# Side-chain swaps in a minibinder against NrdR

The target is the transcriptional repressor NrdR from Paraburkholderia phytofirmans.

Target sequence: MHCPFCRHADTQVVDSRVSEDGATIRRRRRCPACDKRFTTYERVELALPSVVKKDGSRTEFDRRKIVASMQLALRKRPVAADAIDAAVARIEYLLLGSGEREVRSERLGELVMNELRALDTIAYVRFASVYRRFEDVSEFEDVIEEFRRASSPPKPSRKR

Starting binder: SRALEREIRLQEGILRRGVEGLRREVERLKRDGSGEAPAFQNVLEALELQLANFPLYLKTFLAA

Folding the sequences together gives this model.
Amino acid sequence: MHCPFCRHADTQVVDSRVSEDGATIRRRRRCPACDKRFTTYERVELALPSVVKKDGSRTEFDRRKIVASMQLALRKRPVAADAIDAAVARIEYLLLGSGEREVRSERLGELVMNELRALDTIAYVRFASVYRRFEDVSEFEDVIEEFRRASSPPKPSRKR
Amino acid sequence: SRALEREIRLQEGILRRGVEGLRREVERLKRDGSGEAPAFQNVLEALELQLANFPLYLKTFLAA
């Protein structure tokens, strides 16, 4: 850490204290070049990753775009706006917890599809029909078969 | 762009063909008295809404 007074590159920590809530580390530093002392604070920084599109371009994460995509898939479906907000919050929580500075748009779309599958299987089909960018109609038919299986009474899987 | 317009037309064509096949399947399920018919009718109607303004829909989706 640079000295704020003389800009010497390497200041020394002489004391560290953790705040009562555990969220902040207060450090006392000394510059060996100018002998001045100063205090720094360390706090966890959580930031949503940038979105990397298929063509390599990058955009900021924008939850409104995700909400709009989900609203398109859920149009005329019996799903409340609160459920959409909660789903987006879960996606944000996963992304924040990953610590990654970037997320691929393909991965983000998978997270949205997982949330839609839990909210409404018809909306899941609508989203998948656009998101997967099919090359022929057989891939569309695969999504319809996924819907058929999801509508069947479940049986426990072999292992967890 | 021209590439975006071609992509929209390609995706619309695939979805339209898929929906036509699904529509025929729904009609068959109804004739056979299948209990699956109502659920598949609901999917069909949802996808038909998506097709109704597909160029705008896909442009909105891809802009996200």

All structures and binding effects here are computed, and it would take experiments to confirm them.

## Ile14His/Val19Trp

With Ile14His/Val19Trp in helix 1, the design underperforms the starting binder, our initial baseline, in silico. Ile14 lies against the target's Phe134, Glu135 and Asp136, while Val19 only grazes target Phe140. The variant cannot be placed reliably, so its contacts are unknown. A polar histidine may suit that target loop poorly, or tryptophan may be too bulky, but neither swap is tested alone.

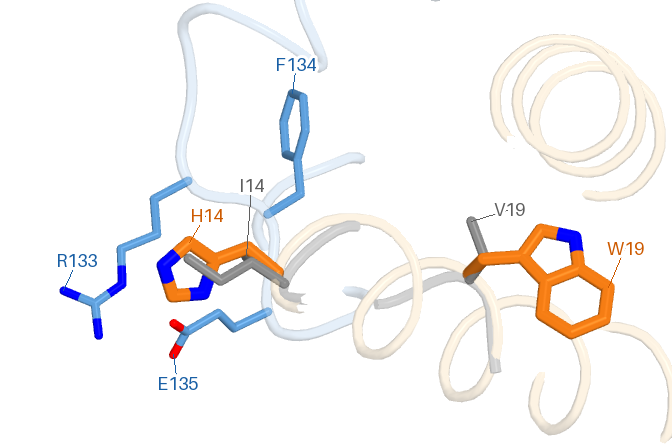
Ile14His/Val19Trp near target Arg133, Phe134 and Glu135, with the old binder overlaid on the new pose, old side chains in gray, new ones in orange and target residues in blue. These views use one predicted model apiece and draw its polar contacts as dashes; only those that persist from model to model count as bonds in the text.

## Ala63Gln

Ala63Gln, at the end of helix 3, performs on par with the baseline and is not kept. Alanine makes a backbone hydrogen bond to target Lys65, and glutamine retains it and adds one to target Lys53. Backbone bonds need no particular side chain, which may be why the longer one brings little.

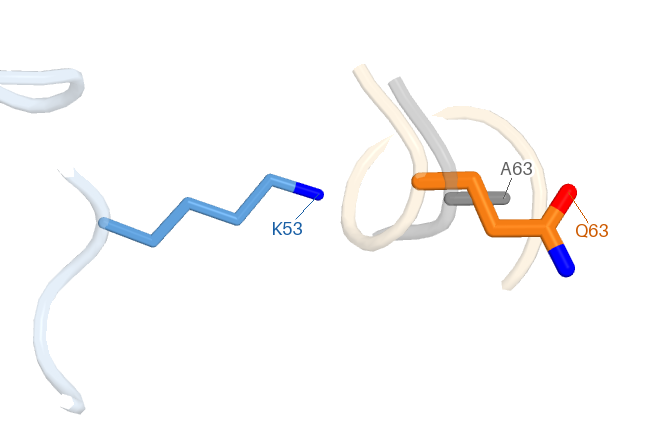
Ala63Gln beside target Lys53.

## Asn42Asp/Ala64Val

The Asn42Asp/Ala64Val design outperforms the baseline by a wide margin in silico and replaces it. Position 42, in helix 2, only brushes target Ile122 with either residue. At the binder's C-terminus, Ala64 rests on target Lys65, whereas valine reaches the hydrophobic Ile66 and Leu108 and keeps the backbone hydrogen bond to Lys53. Nearby, binder Leu56 and Thr60 gain contacts along the target helix bearing Ala68, Ser69 and Leu72, though some interactions elsewhere lapse. Better burial of the terminus is a plausible cause, but the swaps arrive together and share the credit.

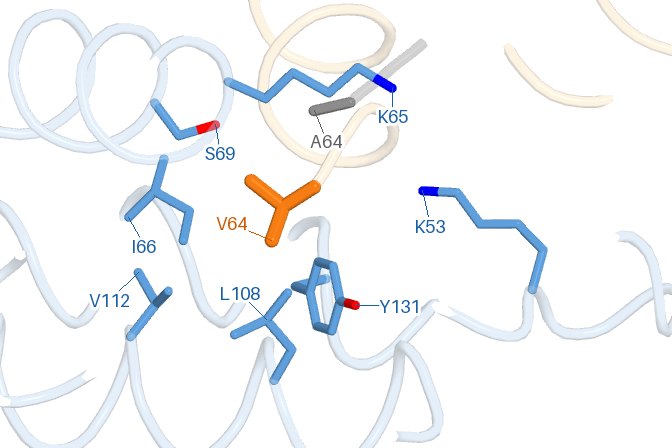
Ala64Val among target residues including Lys53, Lys65, Ile66 and Leu108.

## Leu58Ile

Leu58Ile, in helix 3, strongly outperforms the baseline in silico and is carried forward. Both isomers touch target Val130, so the local contacts do not explain the size of the gain. Farther away, binder Gln11 recovers a hydrogen bond to the backbone of target Phe134, and binder Val43 meets target Val125. Moving the side-chain branch may subtly change how the helices sit.

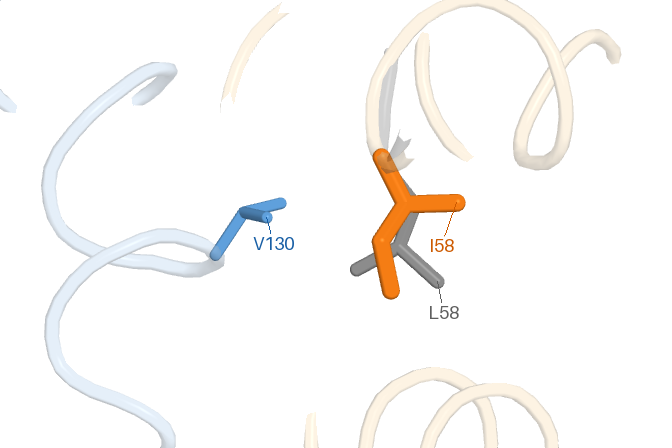
Leu58Ile next to target Val130.

## Phe61Met/Ala63Trp

Combining Phe61Met/Ala63Trp in helix 3 gives a design that underperforms heavily in silico. Phe61 sits between target helices, touching Ser69, Leu72 and Ala73 on one side and Arg126, Phe127 and Val130 on the other. Methionine loses Ser69 and Arg126 while adding a backbone hydrogen bond to target Tyr131. Trp63 leans on target Lys53 but gives up alanine's backbone bond to it. In helix 1, binder Gln11 and Ile14 lose their hold on target Phe134, and binder Leu15 leaves target Phe140. Either swap could be responsible.

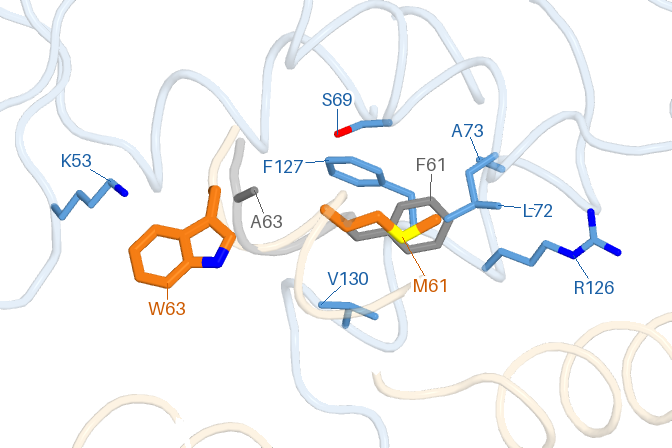
Phe61Met/Ala63Trp with target residues including Lys53, Leu72, Phe127 and Val130.

## Phe61Leu

On its own, Phe61Leu underperforms the baseline by a large margin in silico. Leucine keeps target Ser69, Phe127 and Val130 but no longer reaches Leu72, Ala73 or Arg126. Helix 1 again loses its contacts with target Phe134 and Phe140. Being hydrophobic is apparently not enough at this position.

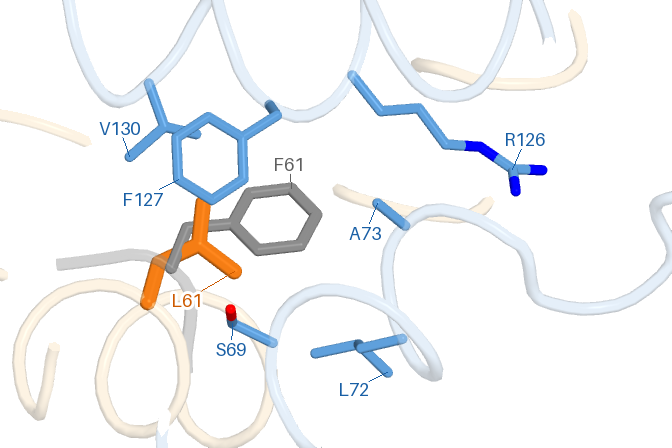
Phe61Leu amid target Ser69, Leu72, Ala73, Arg126, Phe127 and Val130.

## Val64Leu

Lengthening the terminal side chain with Val64Leu makes the design underperform in silico, so valine stays. Valine nestles against target Ile66, Leu108 and Tyr131. Leucine keeps Ile66 and the backbone bond to Lys53, but trades the others for Lys65 and Phe127, suggesting that a compact residue fits better. The same helix 1 contacts disappear as in the previous two designs. In each case, new salt bridging from binder Glu7 to target Arg133 seems unable to compensate.

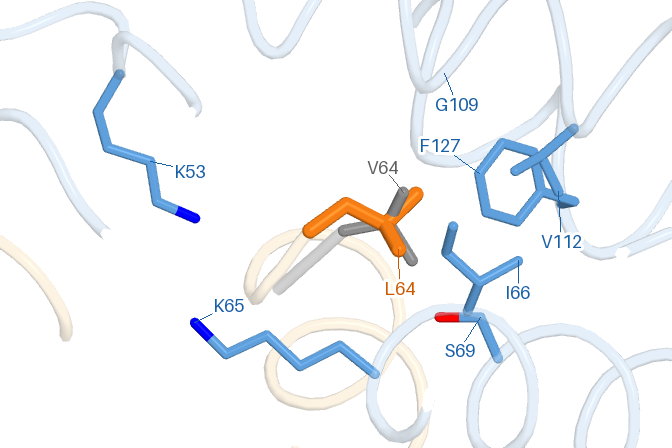
Val64Leu with target residues including Lys53, Lys65, Ile66 and Phe127.

## Phe40Ile

Phe40Ile, in helix 2, comes out about level with the baseline, which keeps its phenylalanine. Either side chain lies against target Phe147 and Arg148. An aliphatic group can apparently cover this patch about as well as an aromatic ring.

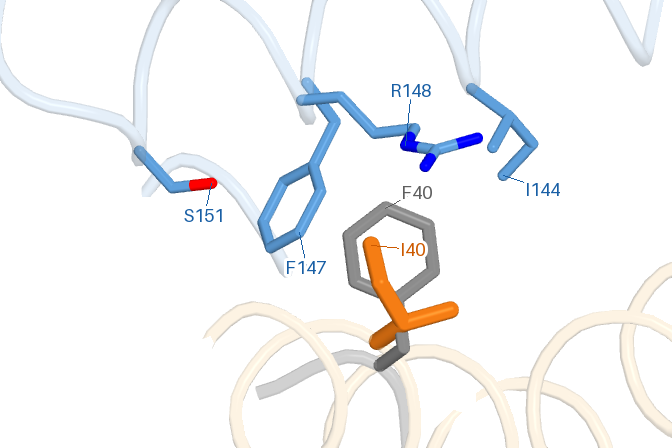
Phe40Ile facing target Ile144, Phe147, Arg148 and Ser151.

## Val43Leu

One turn along helix 2, Val43Leu slightly outperforms the baseline in silico and is adopted. Leucine has the same target partners as valine: Ile122, Val125 and Phe147. Its extra carbon may fill this hydrophobic patch a little more fully. Elsewhere, binder Glu36 settles against target Arg148, while binder Leu22 parts from target Ile144.

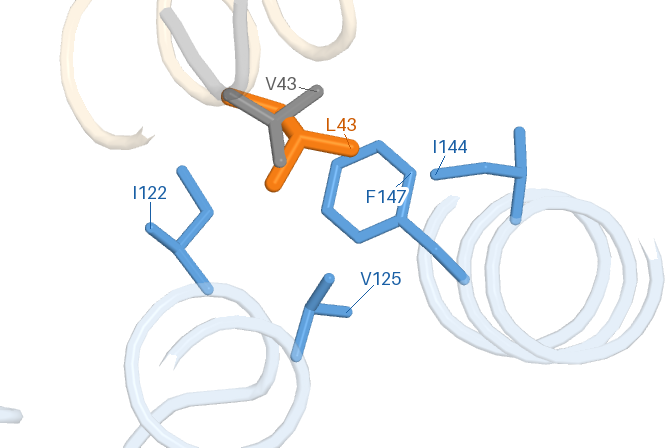
Val43Leu among target Ile122, Val125, Ile144 and Phe147.

## Phe61Ile

The Phe61Ile design roughly matches the updated baseline and is set aside. Isoleucine keeps target Phe127 and Val130 and gains Tyr131, but loses Ser69, Leu72, Ala73 and Arg126. Binder Tyr57 adds a hydrogen bond to the backbone of target Leu72.

The ring therefore seems replaceable, and reduced packing alone cannot explain why leucine fares so poorly. Isoleucine's shape may allow an alternative fit toward Tyr131 that spares helix 1's contacts with target Phe134 and Phe140. The comparison is imperfect, because the baseline now includes Leu43.

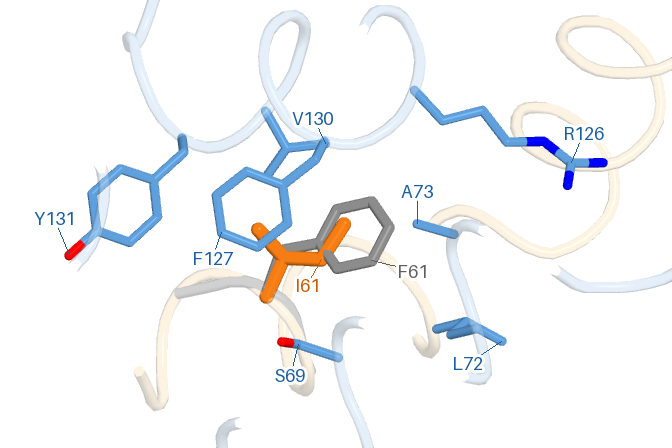
Phe61Ile with target residues including Leu72, Phe127, Val130 and Tyr131.

## Ile14Met/Phe61Ile

Ile14Met/Phe61Ile makes no appreciable difference in silico, and the baseline stands. Ile61 packs as it does alone. Met14 covers the same stretch of target loop as isoleucine, Phe134 to Asp136, and extends to Val137, while binder Gln11 loses its bond to that loop. Methionine appears tolerated, with no evident benefit from its reach.

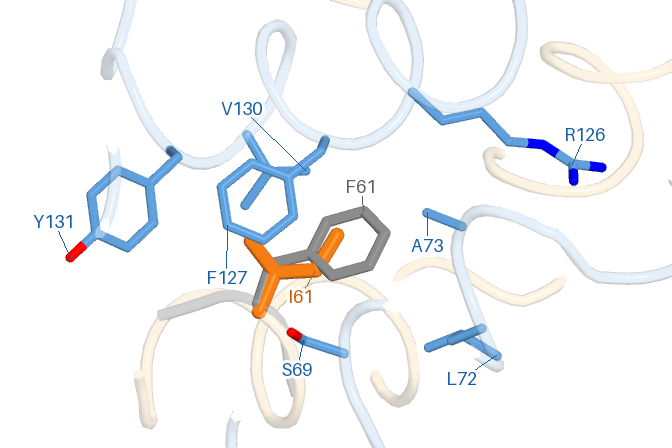
The Phe61Ile swap of this pair, near target Leu72, Phe127, Val130 and Tyr131.

## Phe54Met/Tyr57Phe

In helix 3, Phe54Met/Tyr57Phe essentially ties with the baseline and is not retained. Phe54 touches target Val130, whereas methionine finds no lasting partner. Phe57 rests on target Leu72 just as tyrosine does. This suggests that neither the ring at 54 nor the hydroxyl at 57 is essential.

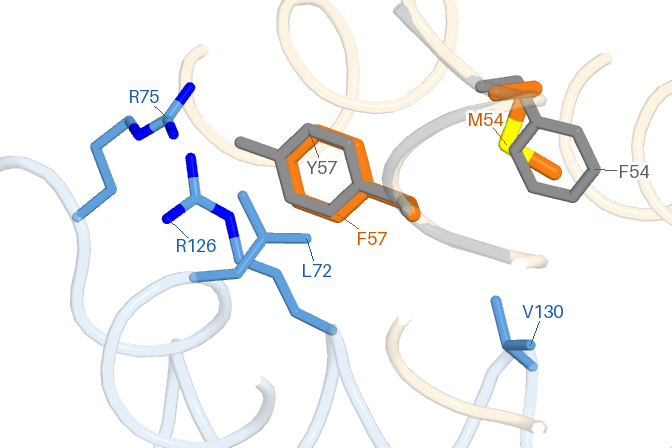
Phe54Met/Tyr57Phe alongside target Leu72, Arg75, Arg126 and Val130.

## Gln11Asp/Phe40Arg

Introducing charges with Gln11Asp/Phe40Arg yields a design that underperforms in silico. Asp11 stays against target Arg133 and forms a salt bridge with it, but lacks glutamine's hydrogen bond to the Phe134 backbone. Arg40 still lies on target Phe147 and Arg148, now putting positive charge beside positive charge. Repulsion is a reasonable suspect, given that uncharged isoleucine is tolerated there, though the swaps are not separated.

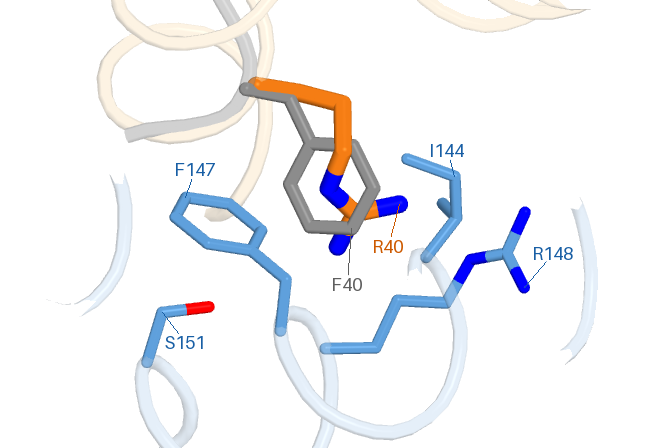
Phe40Arg near target Ile144, Phe147, Arg148 and Ser151.

## Leu62Phe

Leu62Phe, in helix 3, performs much like the baseline, so leucine remains. Leu62 contacts target Val130, Tyr131 and Arg133 and makes a backbone hydrogen bond to Lys53. Phenylalanine retains only Val130 and Arg133, while binder Ala63 picks up target Lys65. The contacts leave it unclear why the losses cost so little.

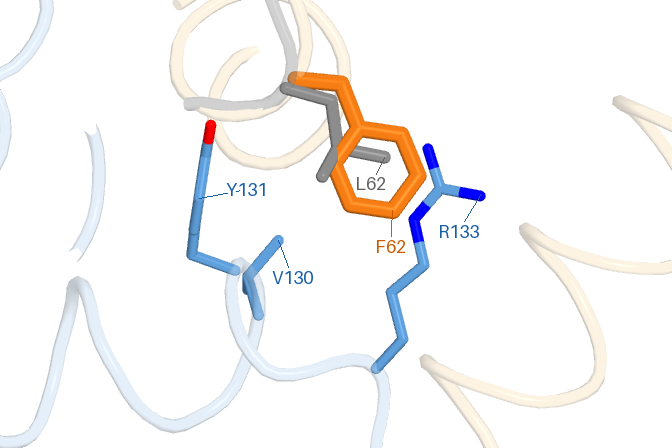
Leu62Phe beside target Val130, Tyr131 and Arg133.

## Asn42Asp/Val43Leu/Leu58Ile/Ala64Val

The best design overall carries Asn42Asp/Val43Leu/Leu58Ile/Ala64Val. It far outperforms the starting binder in silico, and its interface is modelled with confidence.

Final binder: SRALEREIRLQEGILRRGVEGLRREVERLKRDGSGEAPAFQDLLEALELQLANFPLYIKTFLAV

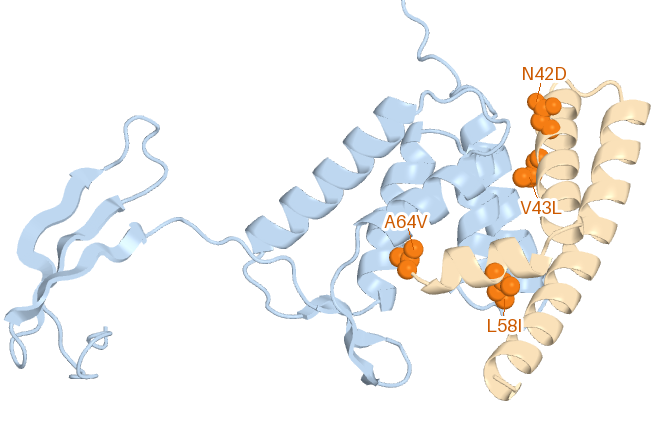
The final complex, with the target in pale blue, the binder in pale orange and side chains that differ from the start as orange spheres.

## What NrdR wants from a binder

The predictions favor closely fitted hydrophobic side chains along binder helix 3 and the C-terminus. That means isoleucine at 58 against target Val130, and valine at 64 against target Ile66, Leu108 and Tyr131. Position 61 takes phenylalanine or isoleucine against target Phe127 and Val130, while the backbone of binder residues 62 to 64 hydrogen-bonds to target Lys53.

On helix 2, leucine is slightly preferred at 43, and either phenylalanine or isoleucine serves at 40, both positions facing target Phe147. On helix 1, the best design places nonpolar Ile14 and Leu15 against target Phe134 and Phe140. Its polar contacts include binder Gln11 with the target Phe134 backbone, binder Gln50 with target Ser129, and binder Glu25 and Glu36 with target Arg148, although none is tested in isolation.

The predictions argue against leucine at 61 or 64, and against the pairs Ile14His/Val19Trp, Phe61Met/Ala63Trp and Gln11Asp/Phe40Arg. Extra bulk seldom improves predicted binding on this surface, while the position of a single side-chain branch can matter a great deal.